Mutations in an antibody Fv designed against a Margulisiibacteriota toxin

The target is a toxin from unclassified Candidatus Margulisiibacteriota, possibly a single domain of it: MKYTFSTHFLERLEERNISIEDVAALVYGEVDTIIVPSKTDEEIYLRLGFIRGKGLAVIVNRVTGVLVTVRRMRTNEERLF

The starting Fv, numbered sequentially along each chain, is: VH: EVKLLESGPGLVAPSESLSITCTISGFDVSKIDVSWIRQPPGKGLEWLGVIWKNGNTNFNSLFKSRLSITRDNSKSQVFLEMDSLQTDDTAMYYCAKVHQTGLLLYWGQGTSVTVSS VL: EIVMTQSPKFMSTSIGDRVNITCKATQNVGNNVTWYQQKPGQSPQALIFLAFLRLTGVPARFTGSGSGTDFTLTINNVKSEDLADYFCLQTYSTTKTFGSGTKLEIK

Predicted starting complex, target first:
């Protein structure tokens, strides 16, 4: 699936000091990932993965392919590994 | 919403100096990097330089001797100054917000500068 | 100084065609190339960054490829709204350089 990068997503990368290369590795399957559906929006899922020792969560719209936002994993998400 | 707006003199005589202001709204200007780009009529884009959030600058080598870029974070403004203008400096001048990937993410609408007697 | 040699300078094409626009860098820039579209009377807008990553809102018929020194913007199934000037930009150096531009006209 080909993803697109919104201006909002790019701003979150900058704010949270997350490299675009790490995101690309996670979303294009270069590392082991866990996919978790959103509890509140059926079009949204989280891609969770560890990259260079950092746990990342990328919020994706599954229908449009838009990368919505990005953050570090929460403790309860890390337990899924 | 993020906006950048250029404001300049419109008309400048040869050998004089140009001063253009980029006014930025919709985000904290102290946390962004800003580039200047120009476009002569009917021609391509020329990258002029950047001012980083820490105040450091980098310039296109062709213009380095006559360019200055400064910022005033309290006014949410970035300034371009260019000395010794000639007619071939006639162009549309743009400011743009630079993303950490190097992408010029948001552009102003541009301000037209004509260098003529 | 990194020079970006862009070609063609001018291209006239038909709706539905496939168009390739190329940029060659004078040194290895990795994938640090961005493509911009400038429609008449407008400021440039980004299409593709880091050689192949597409911004949201850019139609899927626009694709970027290449790495190192050779880069291509491809427009599949050209539409009338694709009438514009196209520019590459290298972002590897702290001193950025645009390609000279490609004017795309639709027959």
């Amino acid at each position: 699936m080909k993803y697109t990068f919104s201006t909002h997503f790019l701003e979150r990368l900058e704010e949270r000091n997350i490299s675009i290369e790490d995101v690309a590795a996670l979303v294009y399957g270069e590392v082991d990932t866990i996919i978790v559906p959103s509890k509140t929006d059926e079009e949204i899922y989280l891609r969770l993965g560890f990259i260079r020792g950092k746990g990342l969560a990328v919020i994706v719209n599954r229908v449009t392919g838009v990368l919505v936002t990005v953050r570090r994993m929460r403790t309860n998400e890390e337990r899924l590994f | 919403e993020v906006k950048l707006l250029e404001s300049g003199p419109g008309l400048v005589a040869p050998s004089e100096s140009l001063s253009i202001t980029c006014t930025i709204s919709g985000f904290d200007v102290s946390k962004i990097d800003v580039s200047w780009i120009r476009q002569p009529p009917g021609k391509g884009l020329e990258w002029l330089g950047v001012i980083w959030k820490n105040g450091n600058t980098n310039f296109n080598s062709l213009f380095k001797s006559r360019l200055s870029i400064t910022r005033d974070n309290s006014k949410s403004q970035v300034f371009l100054e260019m000395d010794s203008l000639q007619t071939d400096d006639t162009a549309m001048y743009y400011c743009a917000k630079v993303h950490q990937t190097g992408l010029l993410l948001y552009w102003g609408q541009g301000t037209s500068v004509t260098v003529s007697s | 100084e990194i020079v970006m040699t862009q070609s063609p300078k001018f291209m006239s094409t038909s709706i539905g065609d496939r168009v390739n626009i190329t940029c060659k860098a004078t040194q290895n820039v990795g994938n640090n190339v961005t493509w911009y579209q400038q429609k008449p009377g407008q400021s440039p807008q980004a299409l593709i960054f880091l050689a192949f990553l597409r911004l949201t809102g850019v139609p899927a018929r626009f694709t970027g490829s290449g790495s190192g020194t050779d880069f291509t913007l491809t427009i599949n199934n050209v539409k009338s709204e694709d009438l514009a000037d196209y520019f590459c930009l290298q972002t590897y150096s702290t001193t950025k350089t645009f390609g000279s531009g490609t004017k795309l006209e639709i027959k």

All structures and effects on binding are a model's predictions, plausible estimates rather than measurements.

In the first step, with heavy Gln100 to Leu and light Thr56 to Leu, predicted affinity falls sharply. No reliable complex is modelled. Heavy Gln100, in CDR-H3, had hydrogen bonded to target Glu14 and the Ile18 backbone, and light Thr56, in CDR-L2, to target Thr4, Phe5 and Ser6. Leucine side chains cannot hydrogen bond, which may explain the loss.

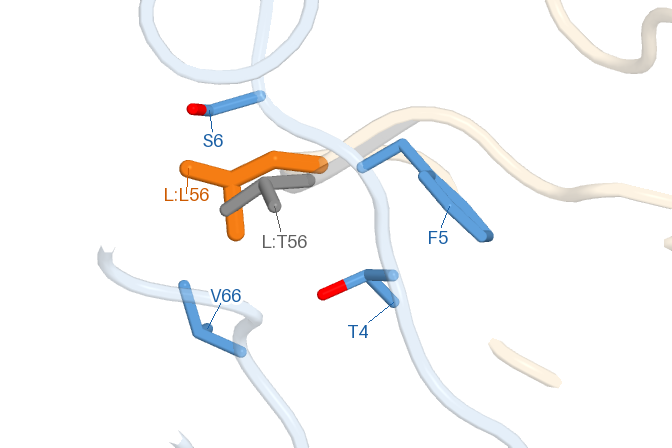
Light Thr56 to Leu near target Thr4, Phe5, Ser6 and Val66, with the old side chain gray, the new one orange and target residues blue. In every panel, a dashed line is a polar contact in that particular model; a bond that most other predictions lack is treated as absent in the text.

With heavy His99 to Tyr and heavy Gln100 to Tyr in place, the binder is predicted to perform far below the parent sequence, still the starting design. Its placement becomes uncertain. Heavy His99 had lain against target Leu10 and Glu14, and two adjacent large rings may crowd this helix.

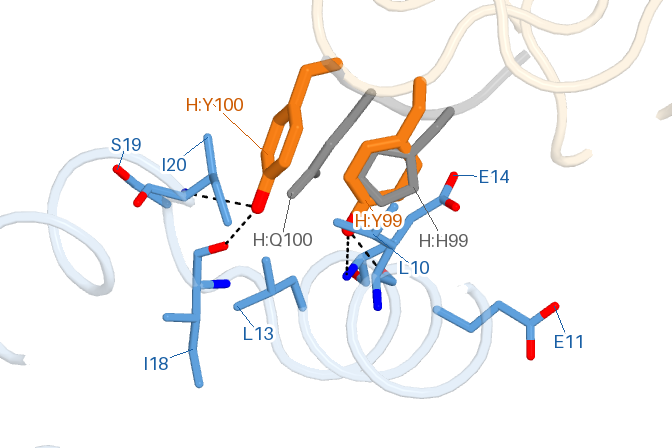
Heavy His99 to Tyr and Gln100 to Tyr near target Leu10, Glu14 and Ile18.

Swap in heavy Tyr106 to Phe and light Leu53 to Arg, and the binder is expected to bind much like the parent sequence, which is kept. Heavy Phe106 lacks the hydroxyl that bonded to target Glu11, but a new salt bridge from heavy Lys97 to that glutamate may compensate. Light Arg53 keeps contact with target Phe5 and gives up Ile20.

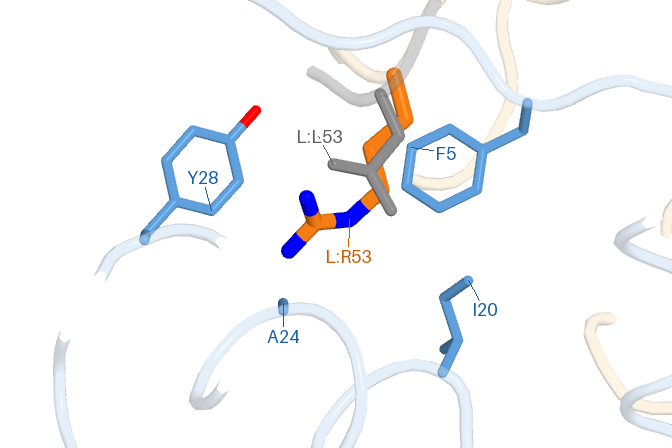
Light Leu53 to Arg near target Phe5, Ile20, Ala24 and Tyr28.

Heavy Gln100 to Ile with light Leu53 to Val brings a large predicted loss, leaving no dependable binding mode. Isoleucine removes the amide at heavy 100, while the shorter valine may reach target Phe5 and Ile20 less well.

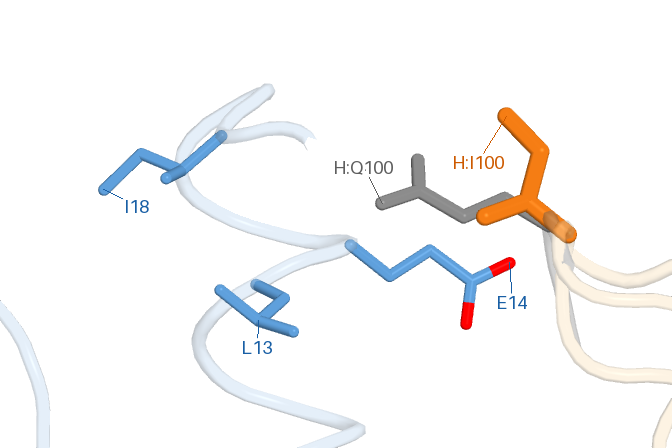
Heavy Gln100 to Ile near target Leu13, Glu14 and Ile18.

Introduced together, heavy Gln100 to Lys and light Leu55 to Trp give a severely compromised predicted affinity. The model cannot settle on a complex, although lysine might seem suited to target Glu14. Light Leu55 only grazed target Thr4, Phe5 and Leu10, but there may be no room for tryptophan.

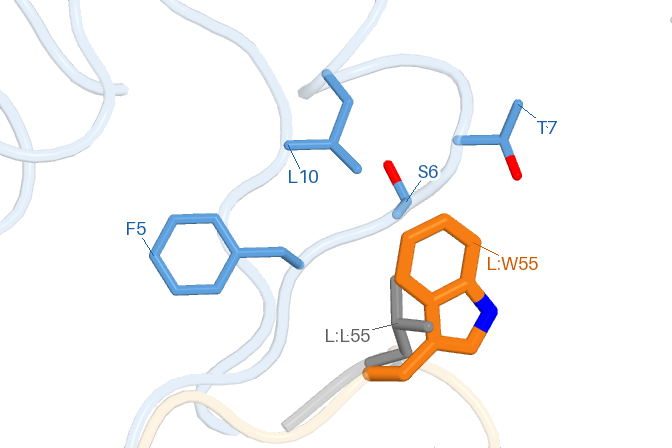
Light Leu55 to Trp near target Phe5, Ser6, Thr7 and Leu10.

Heavy Thr101 to Tyr with light Phe52 to Trp is predicted to make a better binder, and this becomes the parent sequence. Heavy Thr101 only rested on target Ile20, whereas tyrosine also lies against Glu21 and hydrogen bonds to Ser19 and Glu21. Light Trp52 reaches target Tyr28, where phenylalanine had no lasting contact. Heavy Gln100 shifts toward target Ser19 and Ile20. Either larger ring could account for the gain.

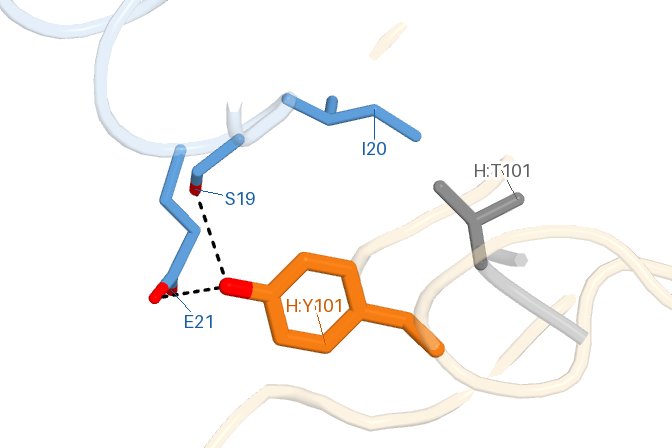
Heavy Thr101 to Tyr near target Ser19, Ile20 and Glu21.

With heavy Tyr101 to Gly and light Arg54 to Gln, predicted affinity stays about where it was, and neither is retained. Glycine gives up the tyrosine's contacts, but light Gln54 and the backbone of light Phe62 gain hydrogen bonds to target Lys2. Removing a positive charge near that lysine may offset the loss.

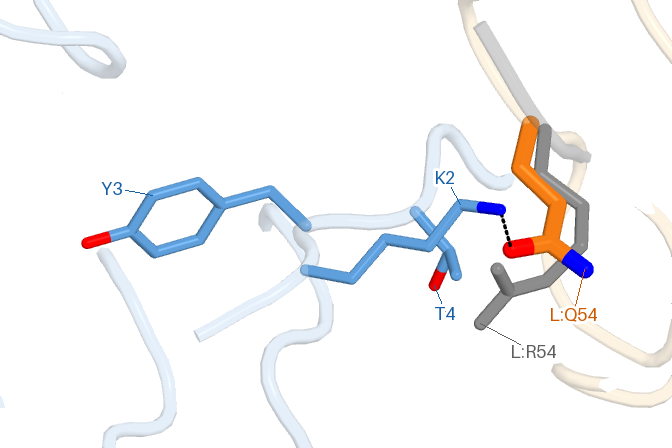
Light Arg54 to Gln near target Lys2, Tyr3 and Thr4.

With heavy His99 to Tyr and heavy Tyr101 to Arg in place, the binder underperforms the parent sequence in the prediction. Heavy Tyr99 covers target Leu10, Glu11 and Glu14 but lacks the hydrogen bond histidine now makes to Glu11. Heavy Arg101 forms a salt bridge with target Glu21, yet leaves Ser19 and Ile20, and light Asn31 loses its bond to Glu21. The charge pair apparently does not repay these losses.

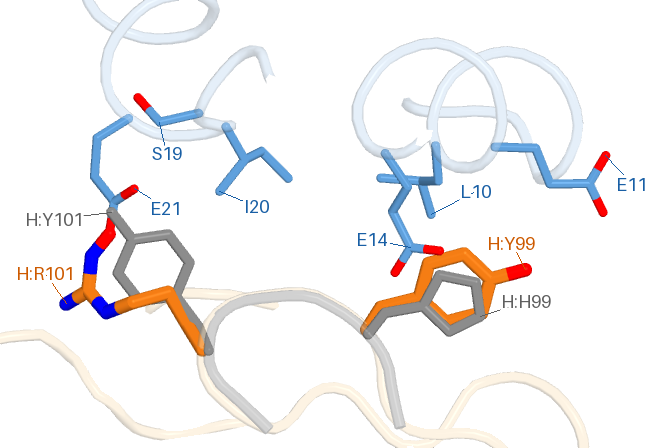
Heavy His99 to Tyr and Tyr101 to Arg near target Leu10, Glu11, Glu14 and Glu21.

Swap in heavy His99 to Phe and heavy Leu105 to Val, and the result is a stronger predicted binder, the new parent sequence. Heavy Phe99 trades the hydrogen bond for packing across target Leu10, Glu11 and Glu14, while heavy Val105 draws back from target Thr7 and Leu10. A nonpolar ring plausibly suits the leucine and the glutamates' carbon stems. Tyrosine made similar contacts, however, so the missing hydroxyl or the accompanying mutation may matter.

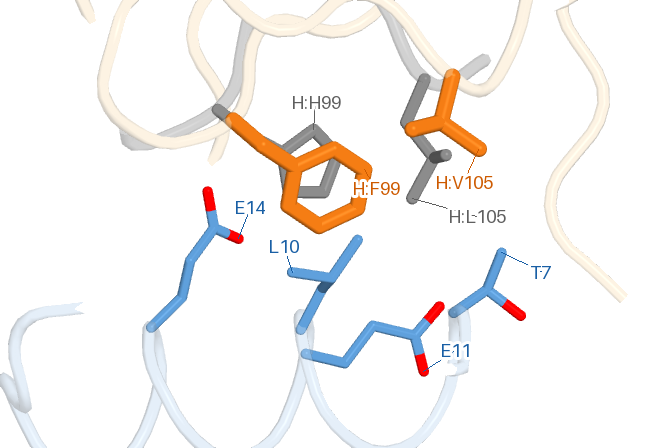
Heavy His99 to Phe and Leu105 to Val near target Thr7, Leu10, Glu11 and Glu14.

Heavy Tyr106 to Phe with light Phe49 to Thr brings a large predicted loss. The heavy 106 hydrogen bond to target Glu11 disappears, and threonine largely vacates the framework ring's place on target Phe5 and Ile20. Light Leu50 and heavy Gln100 also stop packing against that isoleucine. Because heavy Phe106 was tolerated earlier, light 49 is the likelier cause.

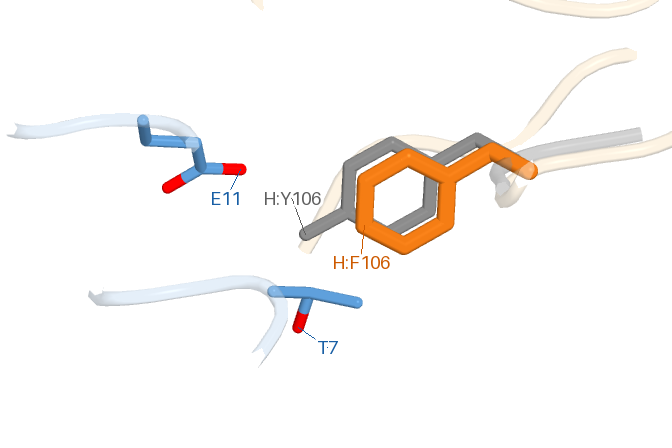
Heavy Tyr106 to Phe near target Thr7 and Glu11.

Introduced together, heavy Tyr101 to Glu and light Leu55 to Glu give a much lower predicted affinity, with no trustworthy pose. One carboxylate would face target Glu21 and the other would sit near target Phe5 and Leu10, so repulsion and buried charge are both plausible.

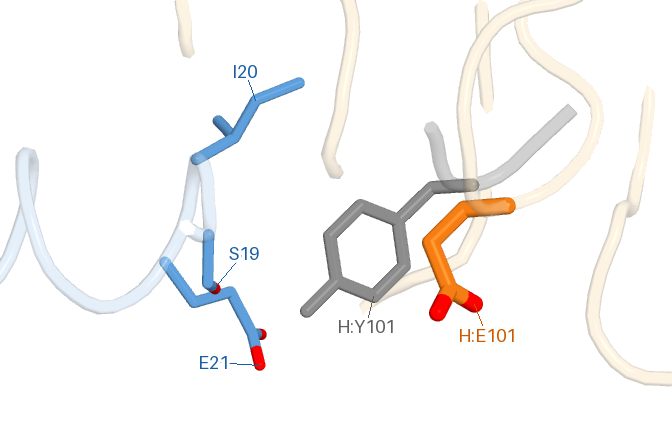
Heavy Tyr101 to Glu, laid onto the parent's pose, near target Ser19, Ile20 and Glu21.

Heavy Lys97 to Ala with heavy Gln100 to Ile is predicted to make a far worse binder. Alanine removes the salt bridge to target Glu14. Isoleucine exchanges hydrogen bonds to the target Ile18 and Ile20 backbone for packing on Leu10, Leu13 and Glu14, and heavy Tyr101 loses its bonds to target Ser19 and Glu21. Added nonpolar contact seems a poor substitute for these polar anchors.

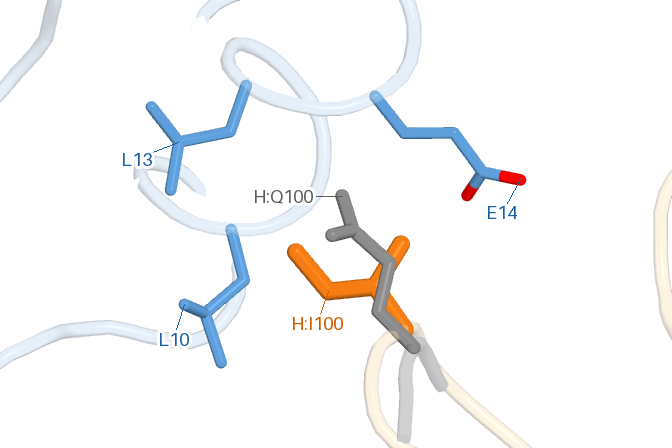
Heavy Gln100 to Ile near target Leu10, Leu13 and Glu14, with the old binder laid onto the new pose.

With light Asn31 to Arg and light Leu55 to Ser, predicted affinity drops steeply and the docking is unresolved. Light Asn31, in CDR-L1, had hydrogen bonded to target Glu21, which arginine could in principle also engage. The old contacts do not explain so large a loss; light Leu55 may support its own loop.

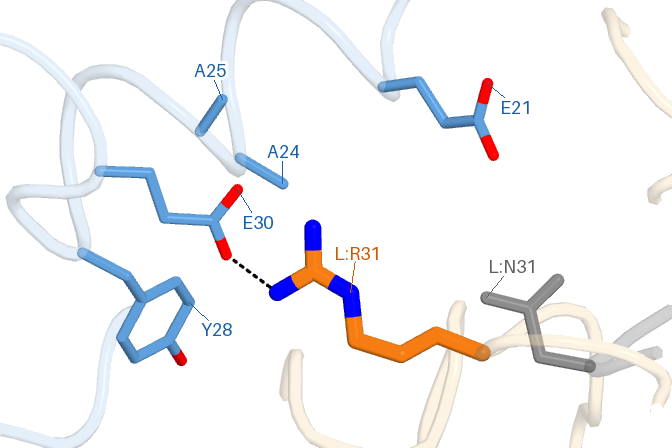
Light Asn31 to Arg near target Glu21, Ala24, Ala25, Tyr28 and Glu30.

With heavy Phe99 to His and heavy Tyr101 to Leu in place, the binder is predicted to fall well short of the parent sequence. Histidine bonds to target Glu14 but loses the ring's broad packing. Leucine keeps only target Ile20, and light Asn31 also lets go of target Glu21. Both sites seem to loosen together.

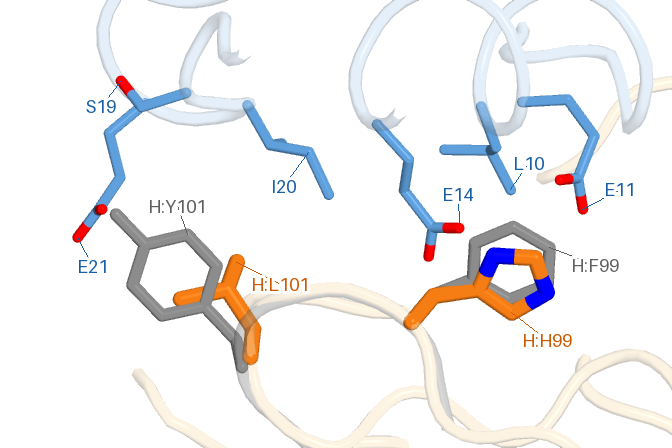
Heavy Phe99 to His and Tyr101 to Leu near target Leu10, Glu14, Ile20 and Glu21.

Swap in light Leu53 to Tyr and light Leu55 to Tyr, and the binder is expected to be much weaker. No convincing complex emerges. Light Leu53 had fitted against target Phe5 and Ala24, and two rings may overfill this region.

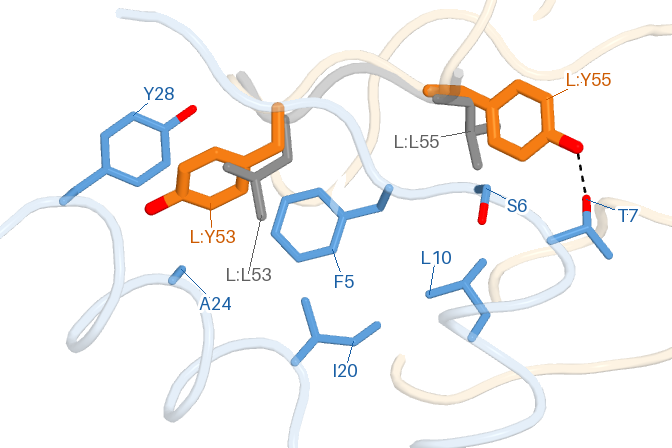
Light Leu53 to Tyr and Leu55 to Tyr near target Phe5, Leu10, Ile20 and Ala24.

Light Gly30 to Arg with light Arg54 to Ala brings a predicted gain, and both enter the parent sequence. Light Arg30 forms a salt bridge with target Glu21 from a previously unused position. Light Ala54 stops packing on target Thr4 but keeps the backbone bond to Phe5, and light Phe62 again bonds to target Lys2. Moving positive charge from near a lysine to near a glutamate probably helps, though the contributions are not separated.

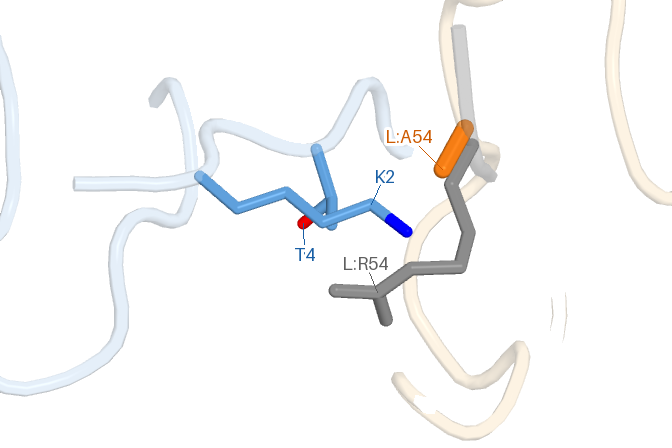
Light Arg54 to Ala near target Lys2 and Thr4.

Introduced together, heavy Phe99 to Ala and light Ala54 to Asp give a greatly reduced predicted affinity. Light Asp54 gains a salt bridge to target Lys2, but heavy Ala99 scarcely reaches the helix, and heavy Leu103 loses target Leu10. The missing ring probably outweighs the new charge pair.

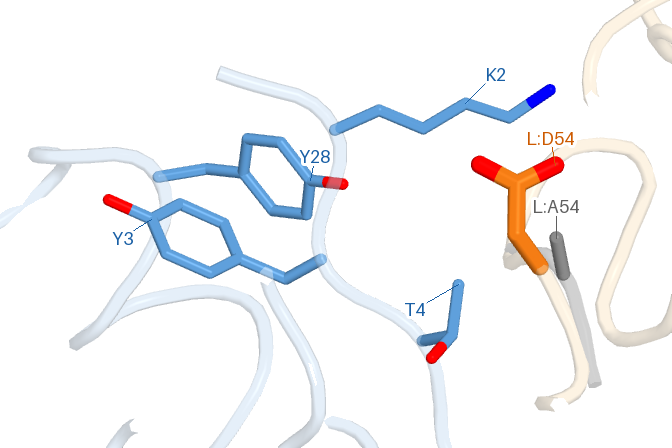
Light Ala54 to Asp near target Lys2, Tyr3, Thr4 and Tyr28.

Light Asn31 to Lys with light Thr95 to Pro is predicted to be roughly neutral and is not retained. Lysine loses the hydrogen bond to target Glu21, perhaps dispensable with light Arg30 present. Light 95, in CDR-L3, makes no steady target contact in either form.

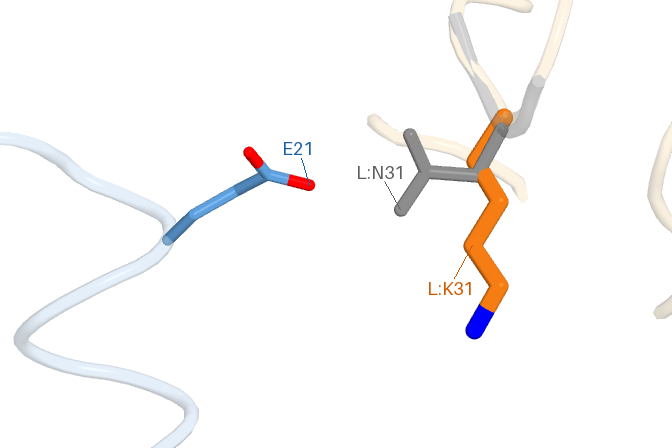
Light Asn31 to Lys near target Glu21.

The best design carries heavy Phe99, Tyr101 and Val105 with light Arg30, Trp52 and Ala54, and is predicted to bind far better than the starting Fv: VH: EVKLLESGPGLVAPSESLSITCTISGFDVSKIDVSWIRQPPGKGLEWLGVIWKNGNTNFNSLFKSRLSITRDNSKSQVFLEMDSLQTDDTAMYYCAKVFQYGLLVYWGQGTSVTVSS VL: EIVMTQSPKFMSTSIGDRVNITCKATQNVRNNVTWYQQKPGQSPQALIFLAWLALTGVPARFTGSGSGTDFTLTINNVKSEDLADYFCLQTYSTTKTFGSGTKLEIK

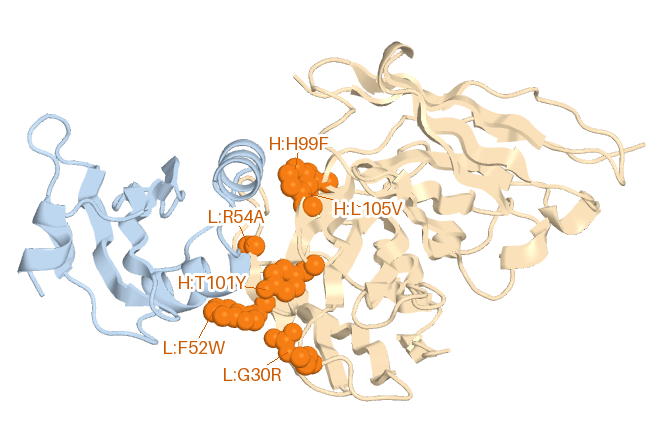
The final complex, target pale blue and binder pale orange, with side chains that differ from the start as orange spheres.

The predictions favor nonpolar packing bordered by polar anchors, although paired mutations leave individual credit uncertain. On target Leu10, Glu11 and Glu14, they favor phenylalanine at heavy 99, with heavy Lys97 supplying a countercharge. Around target Ile18 to Glu21, they favor the amide of heavy Gln100, a hydrogen-bonding ring at heavy 101 and a positive charge at light 30. Target Phe5, Ile20 and Tyr28 suit the hydrophobic light Phe49, Leu50, Trp52 and Leu53. Light Ala54 and Thr56 bond to the target's N-terminal backbone, and a small neutral side chain suffices at light 54.

The predictions argue against shrinking heavy 99 or light 49, and against placing an acid opposite target Glu21. Above all they favor keeping heavy Gln100 and light Leu55, since every variant replacing either is predicted to bind far worse.